Varying an antibody interface with a bacterial lysozyme

The starting design is an antibody Fv that sits on a mostly helical surface of a lysozyme from Pseudomonadota. Every structure and outcome here is a computed view of the interface, with nothing measured in a laboratory.

Target: MGVGHTGSDVRKGQTITREQSQALLSADLARFEGAVNRLGGKMTQGQFDALVSFAFNLGIGALAKSTLLKKHQAGDYAGAAKEFARWNKAGGKVLAGLVKRRAAEAALYQA

Starting design: VH: QITLKESGPTLVKPTQTLTLTCTFSGFSLDDVSIHVSWIRQPPGKALEWLALILYDGSIQNNPSLKSRLTVTKDTSKNQVVLTMTNMDPVDTATYYCARDDAPVGFDYWGQGTLVTVSS VL: DIQMTQSPSSLSTSVGDRVTITCRASQGIYTLLAWYQQKPGKAPKLLIYEASTLQSGVASRFSGSGSGTDFTFTISSLQPEDVATYFCQQALVFPLTFGQGTKLEIK

Structure prediction before any mutation:
Amino acid sequence: MGVGHTGSDVRKGQTITREQSQALLSADLARFEGAVNRLGGKMTQGQFDALVSFAFNLGIGALAKSTLLKKHQAGDYAGAAKEFARWNKAGGKVLAGLVKRRAAEAALYQA
Amino acid sequence: QITLKESGPTLVKPTQTLTLTCTFSGFSLDDVSIHVSWIRQPPGKALEWLALILYDGSIQNNPSLKSRLTVTKDTSKNQVVLTMTNMDPVDTATYYCARDDAPVGFDYWGQGTLVTVSS
Amino acid sequence: DIQMTQSPSSLSTSVGDRVTITCRASQGIYTLLAWYQQKPGKAPKLLIYEASTLQSGVASRFSGSGSGTDFTFTISSLQPEDVATYFCQQALVFPLTFGQGTKLEIK
């Protein structure tokens, strides 16, 4: 399973090589990096990396329609940073892995 | 069961303010990924997105209508309210409210209400 | 604003035929495109999102493909109940925009 990658390329019970995982991640990152540049405008490196991580995990559409992005675009960076923590559920349930990922992303965003 | 329903006047005069209420059930606007949008469709024409209300109560507007639109929500009543000022005959359309599940799209729609703007 | 252009504007074909409708975005939208079905006097119904993902409860004869600017919607075998107008919609940037629609009829 590739790092931060979701979708049909990752199948339950299938092992992929480190090289295959890196190639999938690179292709996906380029797409998400392009979208974040388009949606987020001028950013610090930390802000960019955090938004890419967010979009990679949750989808470009979720980022595009988020209160997080609206606050970021308005220059309310402190407000945007707080929004990461709100995105911690899958199937209506809070997941510890998502809580940790959002906290890391928020920290990166503020770095 | 998820439902949405638009209510309000079906006839307004030019220059009047239109107020439409979207009453919904089966979901909550307390979910960060769930929004409500207003969309209209003039007879025989394409759908036009008007506005979306975000989690924090702020809105994204169609820029062509920005100064005319206000959207508010009352989560205790499961309602979203559209206010549109200075109505004109070109605003005659069926008005829909729709649930917007951010990763998916407009997955549930109200039945729509036709609003006619005429003297 | 991102303009969405559909082709054809109308189509008349027979039950059992394969139907193809295209949608072109004026700027790249990645895969953030949805397809809706609208029957006369009714609200739109979401069929496909993220260009190719079938909405729950939607028949498997419906499919979508494409990315970037060029997208295709397909009905593998037209059924009588598929008579409707079909719309694409981009979900990347505000304002959200729809195609003009394709009216599908049966001969």

Numbering runs sequentially along each chain, not by an antibody scheme. At the center, target K65 forms a salt bridge with heavy-chain D100 and lies against heavy-chain A102 and light-chain F94 and L96. The heavy chain also covers target T67, K70, R86 and W87, while the light chain covers target R31, A35, R38, L39 and I60.

The first candidate combines heavy-chain Q60A and A102T. The glutamine only grazes target K70, and the alanine rests on target K65. Carrying both mutations, the binder is predicted to attach less firmly than the starting design. The pose shifts, neither new residue holds a contact, and light-chain F94 leaves target K65. Neither mutation can be blamed alone.

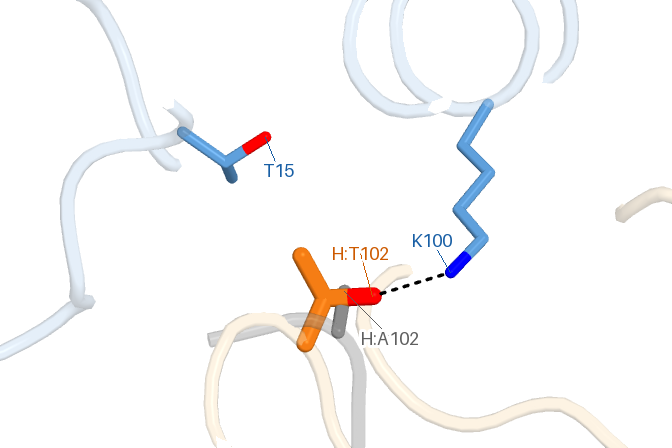
Heavy-chain A102T with target T15 and K100, the old binder overlaid on the new pose (old side chain gray, new orange, target blue). Each close-up shows one of several predicted models, with close polar atoms joined by dashes; a bond that most other predictions lack is treated as absent in the text.

Light-chain L32D replaces a leucine that lies against target I60. In the prediction, this variant performs far worse than the starting design. No reliable pose emerges, plausibly because a charged carboxylate is a poor partner for isoleucine.

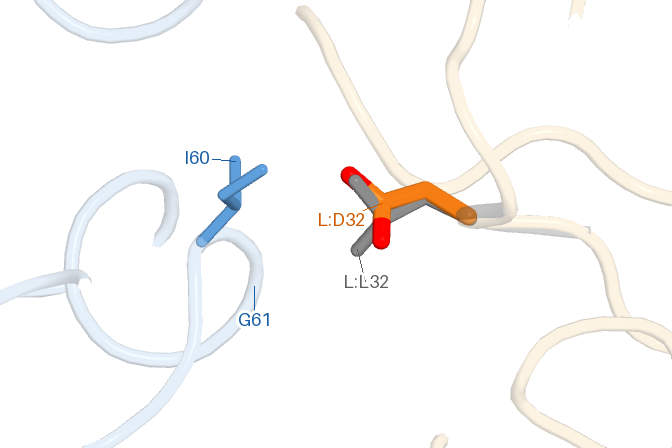
Light-chain L32D overlaid on the earlier pose, with target I60 and G61.

Heavy-chain Q60R changes the glutamine at the edge of target K70. Predicted affinity drops sharply. The complex has no dependable arrangement, perhaps reflecting the cost of a positive charge near a lysine.

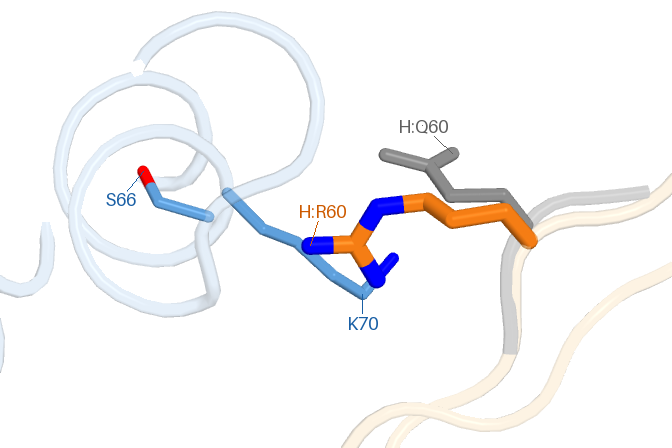
Heavy-chain Q60R overlaid on the earlier pose, with target S66 and K70.

Heavy-chain S33T adds a methyl group to a serine touching target W87. Introducing it leaves predicted affinity about the same, so the starting design stays. Threonine also meets W87, suggesting room for the methyl.

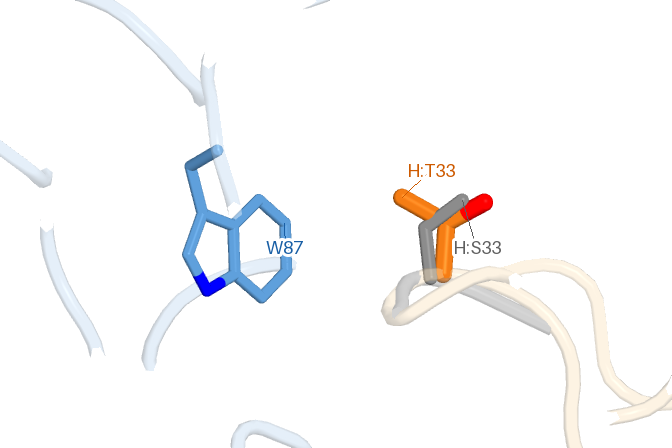
Heavy-chain S33T with target W87.

Heavy-chain P103N replaces a proline that has no lasting target contact. On this prediction, binding would be stronger, and the candidate becomes the best design so far. The asparagine hydrogen-bonds to the backbone of target L58, G61 and A62. Its amide probably satisfies polar groups that proline cannot.

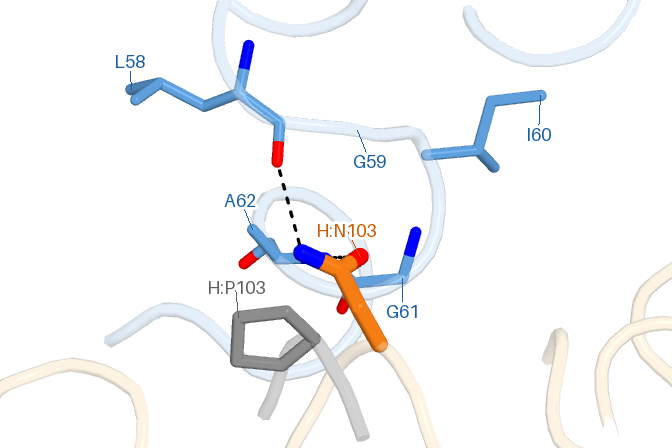
Heavy-chain P103N with target L58 through A62.

The next candidate pairs heavy-chain D56S with light-chain F94L, at residues touching target T67 and K65 respectively. With both, the binder is expected to attach far less firmly than the best design so far. It finds no convincing pose. Losing the aromatic ring beside K65 may matter, but the two effects cannot be separated.

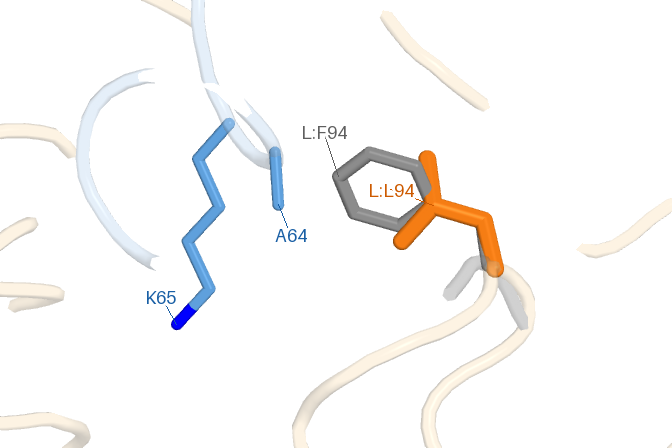
Light-chain F94L overlaid on the earlier pose, with target A64 and K65.

Light-chain V93F enlarges a valine that just reaches target R38 and L39. The variant is computed to perform better than the best design so far and is carried forward. Phenylalanine settles against both residues, and light-chain Y30 now leans on R38, although light-chain Q27 loses its hydrogen bond there. A larger hydrophobic side chain may suit this patch.

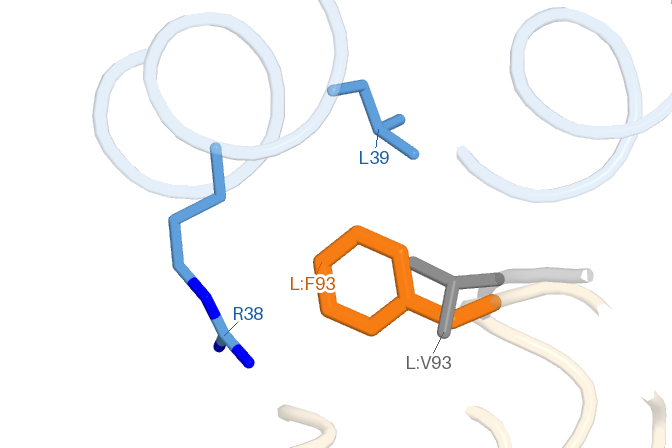
Light-chain V93F with target R38 and L39.

Heavy-chain A102K changes an alanine now nestled against target A62 and K65. Computed affinity falls steeply. No trustworthy pose results, probably because a long, positive side chain crowds the site and repels K65.

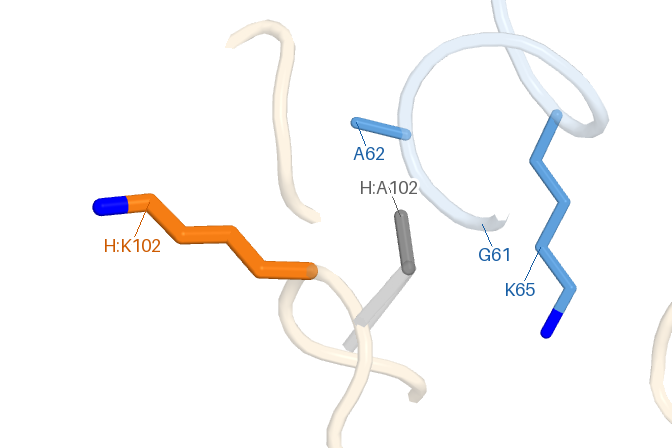
Heavy-chain A102K overlaid on the earlier pose, with target G61, A62 and K65.

Heavy-chain N103K comes together with light-chain F93Y. The asparagine bonds to the backbone of target L58 and A62, and the phenylalanine covers target R38 and L39. Introducing the pair greatly lowers predicted affinity. In a shifted pose, tyrosine keeps the ring's contacts, while lysine merely brushes L58. The lost hydrogen bonds are the likelier cause, though neither mutation is tested alone.

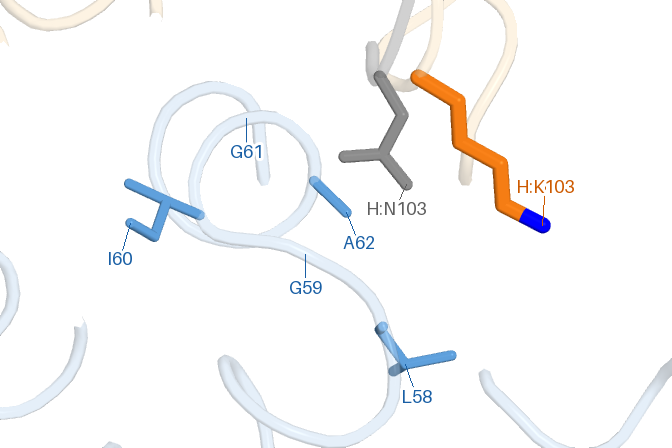
Heavy-chain N103K with target L58 through A62.

Light-chain A91L replaces an alanine in marginal contact with target A64 and K65. On this prediction, binding would be much weaker. There is no reliable pose to inspect, but leucine may be too bulky so near the center.

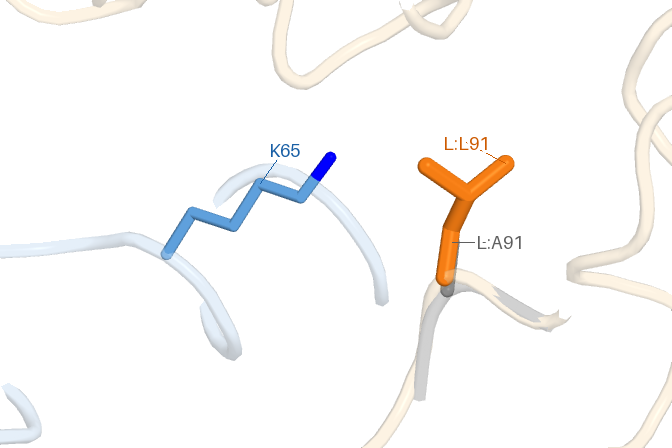
Light-chain A91L overlaid on the earlier pose, with target K65.

Light-chain E50Y changes a glutamate with no consistent target partner. Carrying it, the binder is predicted to attach far less firmly. Tyrosine finds no partner either. Light-chain Q27 regains its bond to target R38, and heavy-chain H35 stops packing against target K65, but these changes do not readily explain so large a loss.

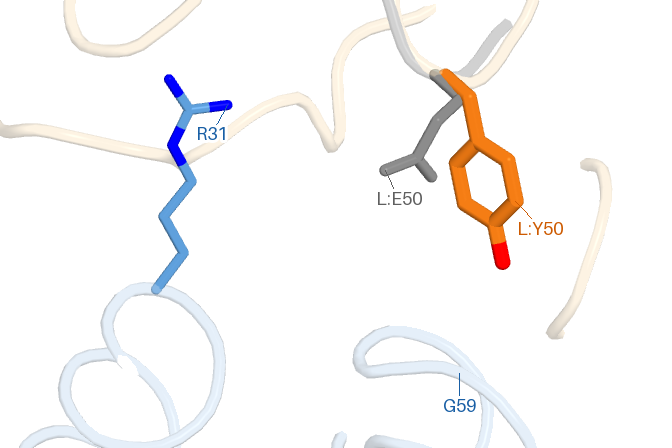
Light-chain E50Y with target R31 and G59.

Heavy-chain V32P and L54Y alter a valine against target R86 and W87 and a leucine against target K70. The modelled variant outperforms the best design so far and takes its place. Proline keeps the valine's partners, while tyrosine spans target S66, T67 and K70. Heavy-chain D30 gains a backbone hydrogen bond to target R86, and heavy-chain Y55 meets target T67 and bonds to target E83. In exchange, heavy-chain H35 and D56 lose packing contacts, and heavy-chain I59 loses its bond to target K70. Broader coverage and a stiffer loop could each contribute, so the credit belongs to the pair.

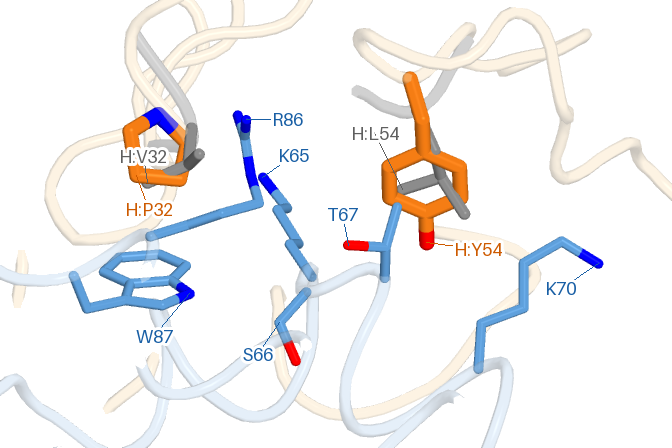
Heavy-chain L54Y and V32P with target K65, S66, T67, K70, R86 and W87.

Light-chain T31D replaces a threonine that skims target R31. Predicted affinity is essentially flat, and the mutation is not kept. Aspartate stays just as peripheral, apparently forming no useful salt bridge despite its complementary charge.

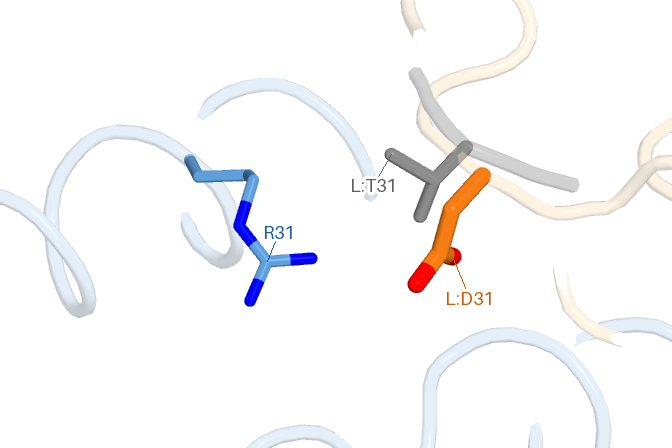
Light-chain T31D with target R31.

Light-chain F93I removes the ring lying on target R38 and L39. Introducing it roughly preserves predicted affinity, and phenylalanine stays. Isoleucine hardly reaches either residue, and light-chain Y30 loses its packing and hydrogen bond with R38. Those contacts alone therefore seem not to explain the advantage over valine.

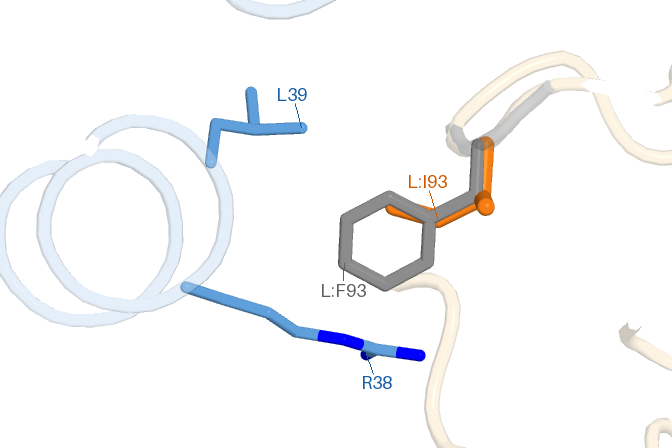
Light-chain F93I with target R38 and L39.

Heavy-chain S33V revisits the serine beside target W87. On this prediction, binding would be far weaker. Valine still touches W87 and heavy-chain H35 again packs against target K65, but heavy-chain D56 now sits near the like-charged target E83. Since the similarly shaped threonine is tolerated in the starting design, the hydroxyl may be what matters.

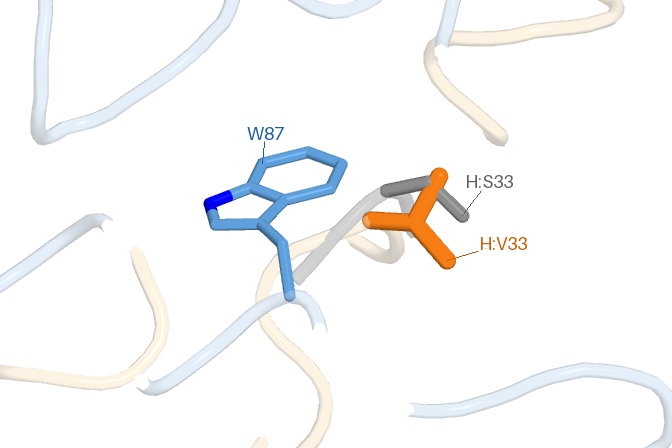
Heavy-chain S33V with target W87.

Heavy-chain Q60R is now tried on the best design so far, where the glutamine still only grazes target K70. With it, the binder is expected to attach less firmly. Arginine lies along K70 and hydrogen-bonds to target Q73. Heavy-chain Y55 gains a bond to target R86 but loses packing against target E83, heavy-chain D30 loses its bond to R86, and heavy-chain D56 approaches E83. Charge repulsion and lost contacts may outweigh the gains.

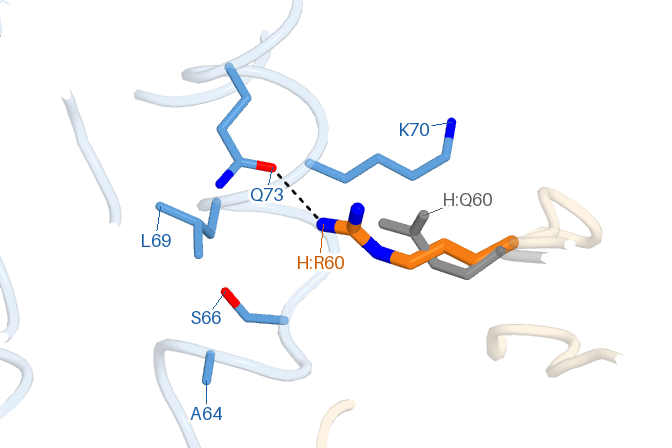
Heavy-chain Q60R with target A64, S66, L69, K70 and Q73.

The best design overall carries heavy-chain V32P, L54Y and P103N with light-chain V93F. It is predicted to bind far better than the starting design, with a confidently modelled interface.

Final design: VH: QITLKESGPTLVKPTQTLTLTCTFSGFSLDDPSIHVSWIRQPPGKALEWLALIYYDGSIQNNPSLKSRLTVTKDTSKNQVVLTMTNMDPVDTATYYCARDDANVGFDYWGQGTLVTVSS VL: DIQMTQSPSSLSTSVGDRVTITCRASQGIYTLLAWYQQKPGKAPKLLIYEASTLQSGVASRFSGSGSGTDFTFTISSLQPEDVATYFCQQALFFPLTFGQGTKLEIK

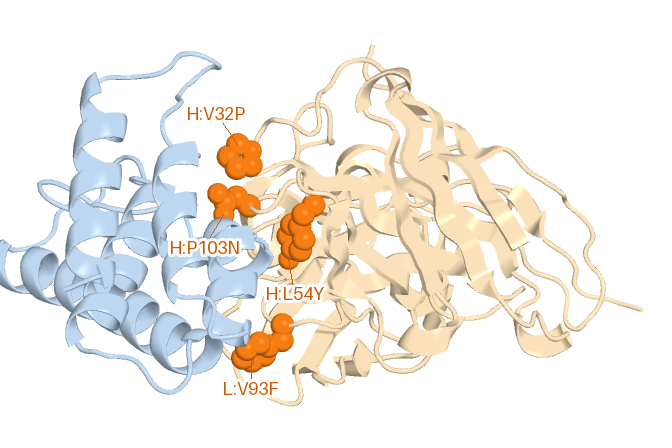
The whole final complex, with the target pale blue, the binder pale orange and side chains that differ from the start as orange spheres.

Against this target, the predictions favor enclosing target K65 with an acid at heavy-chain 100, hydrophobic residues at light-chain 94 and 96, and small side chains at heavy-chain 102 and light-chain 91. Nearby, they favor an amide at heavy-chain 103 to bond with the target backbone. On the heavy-chain flank, they prefer P32 and Y54 together, facing target R86 and W87 and the stretch from target S66 to K70, with serine or threonine at position 33. On the light-chain flank, they prefer leucine at position 32 against target I60, and phenylalanine or isoleucine at position 93.

They disfavor positive charge at heavy-chain 60, 102 and probably 103, valine at heavy-chain 33, an acid at light-chain 32 and bulk at light-chain 91. They also favor keeping light-chain E50 over tyrosine, a reminder that a residue can matter without steadily touching the target.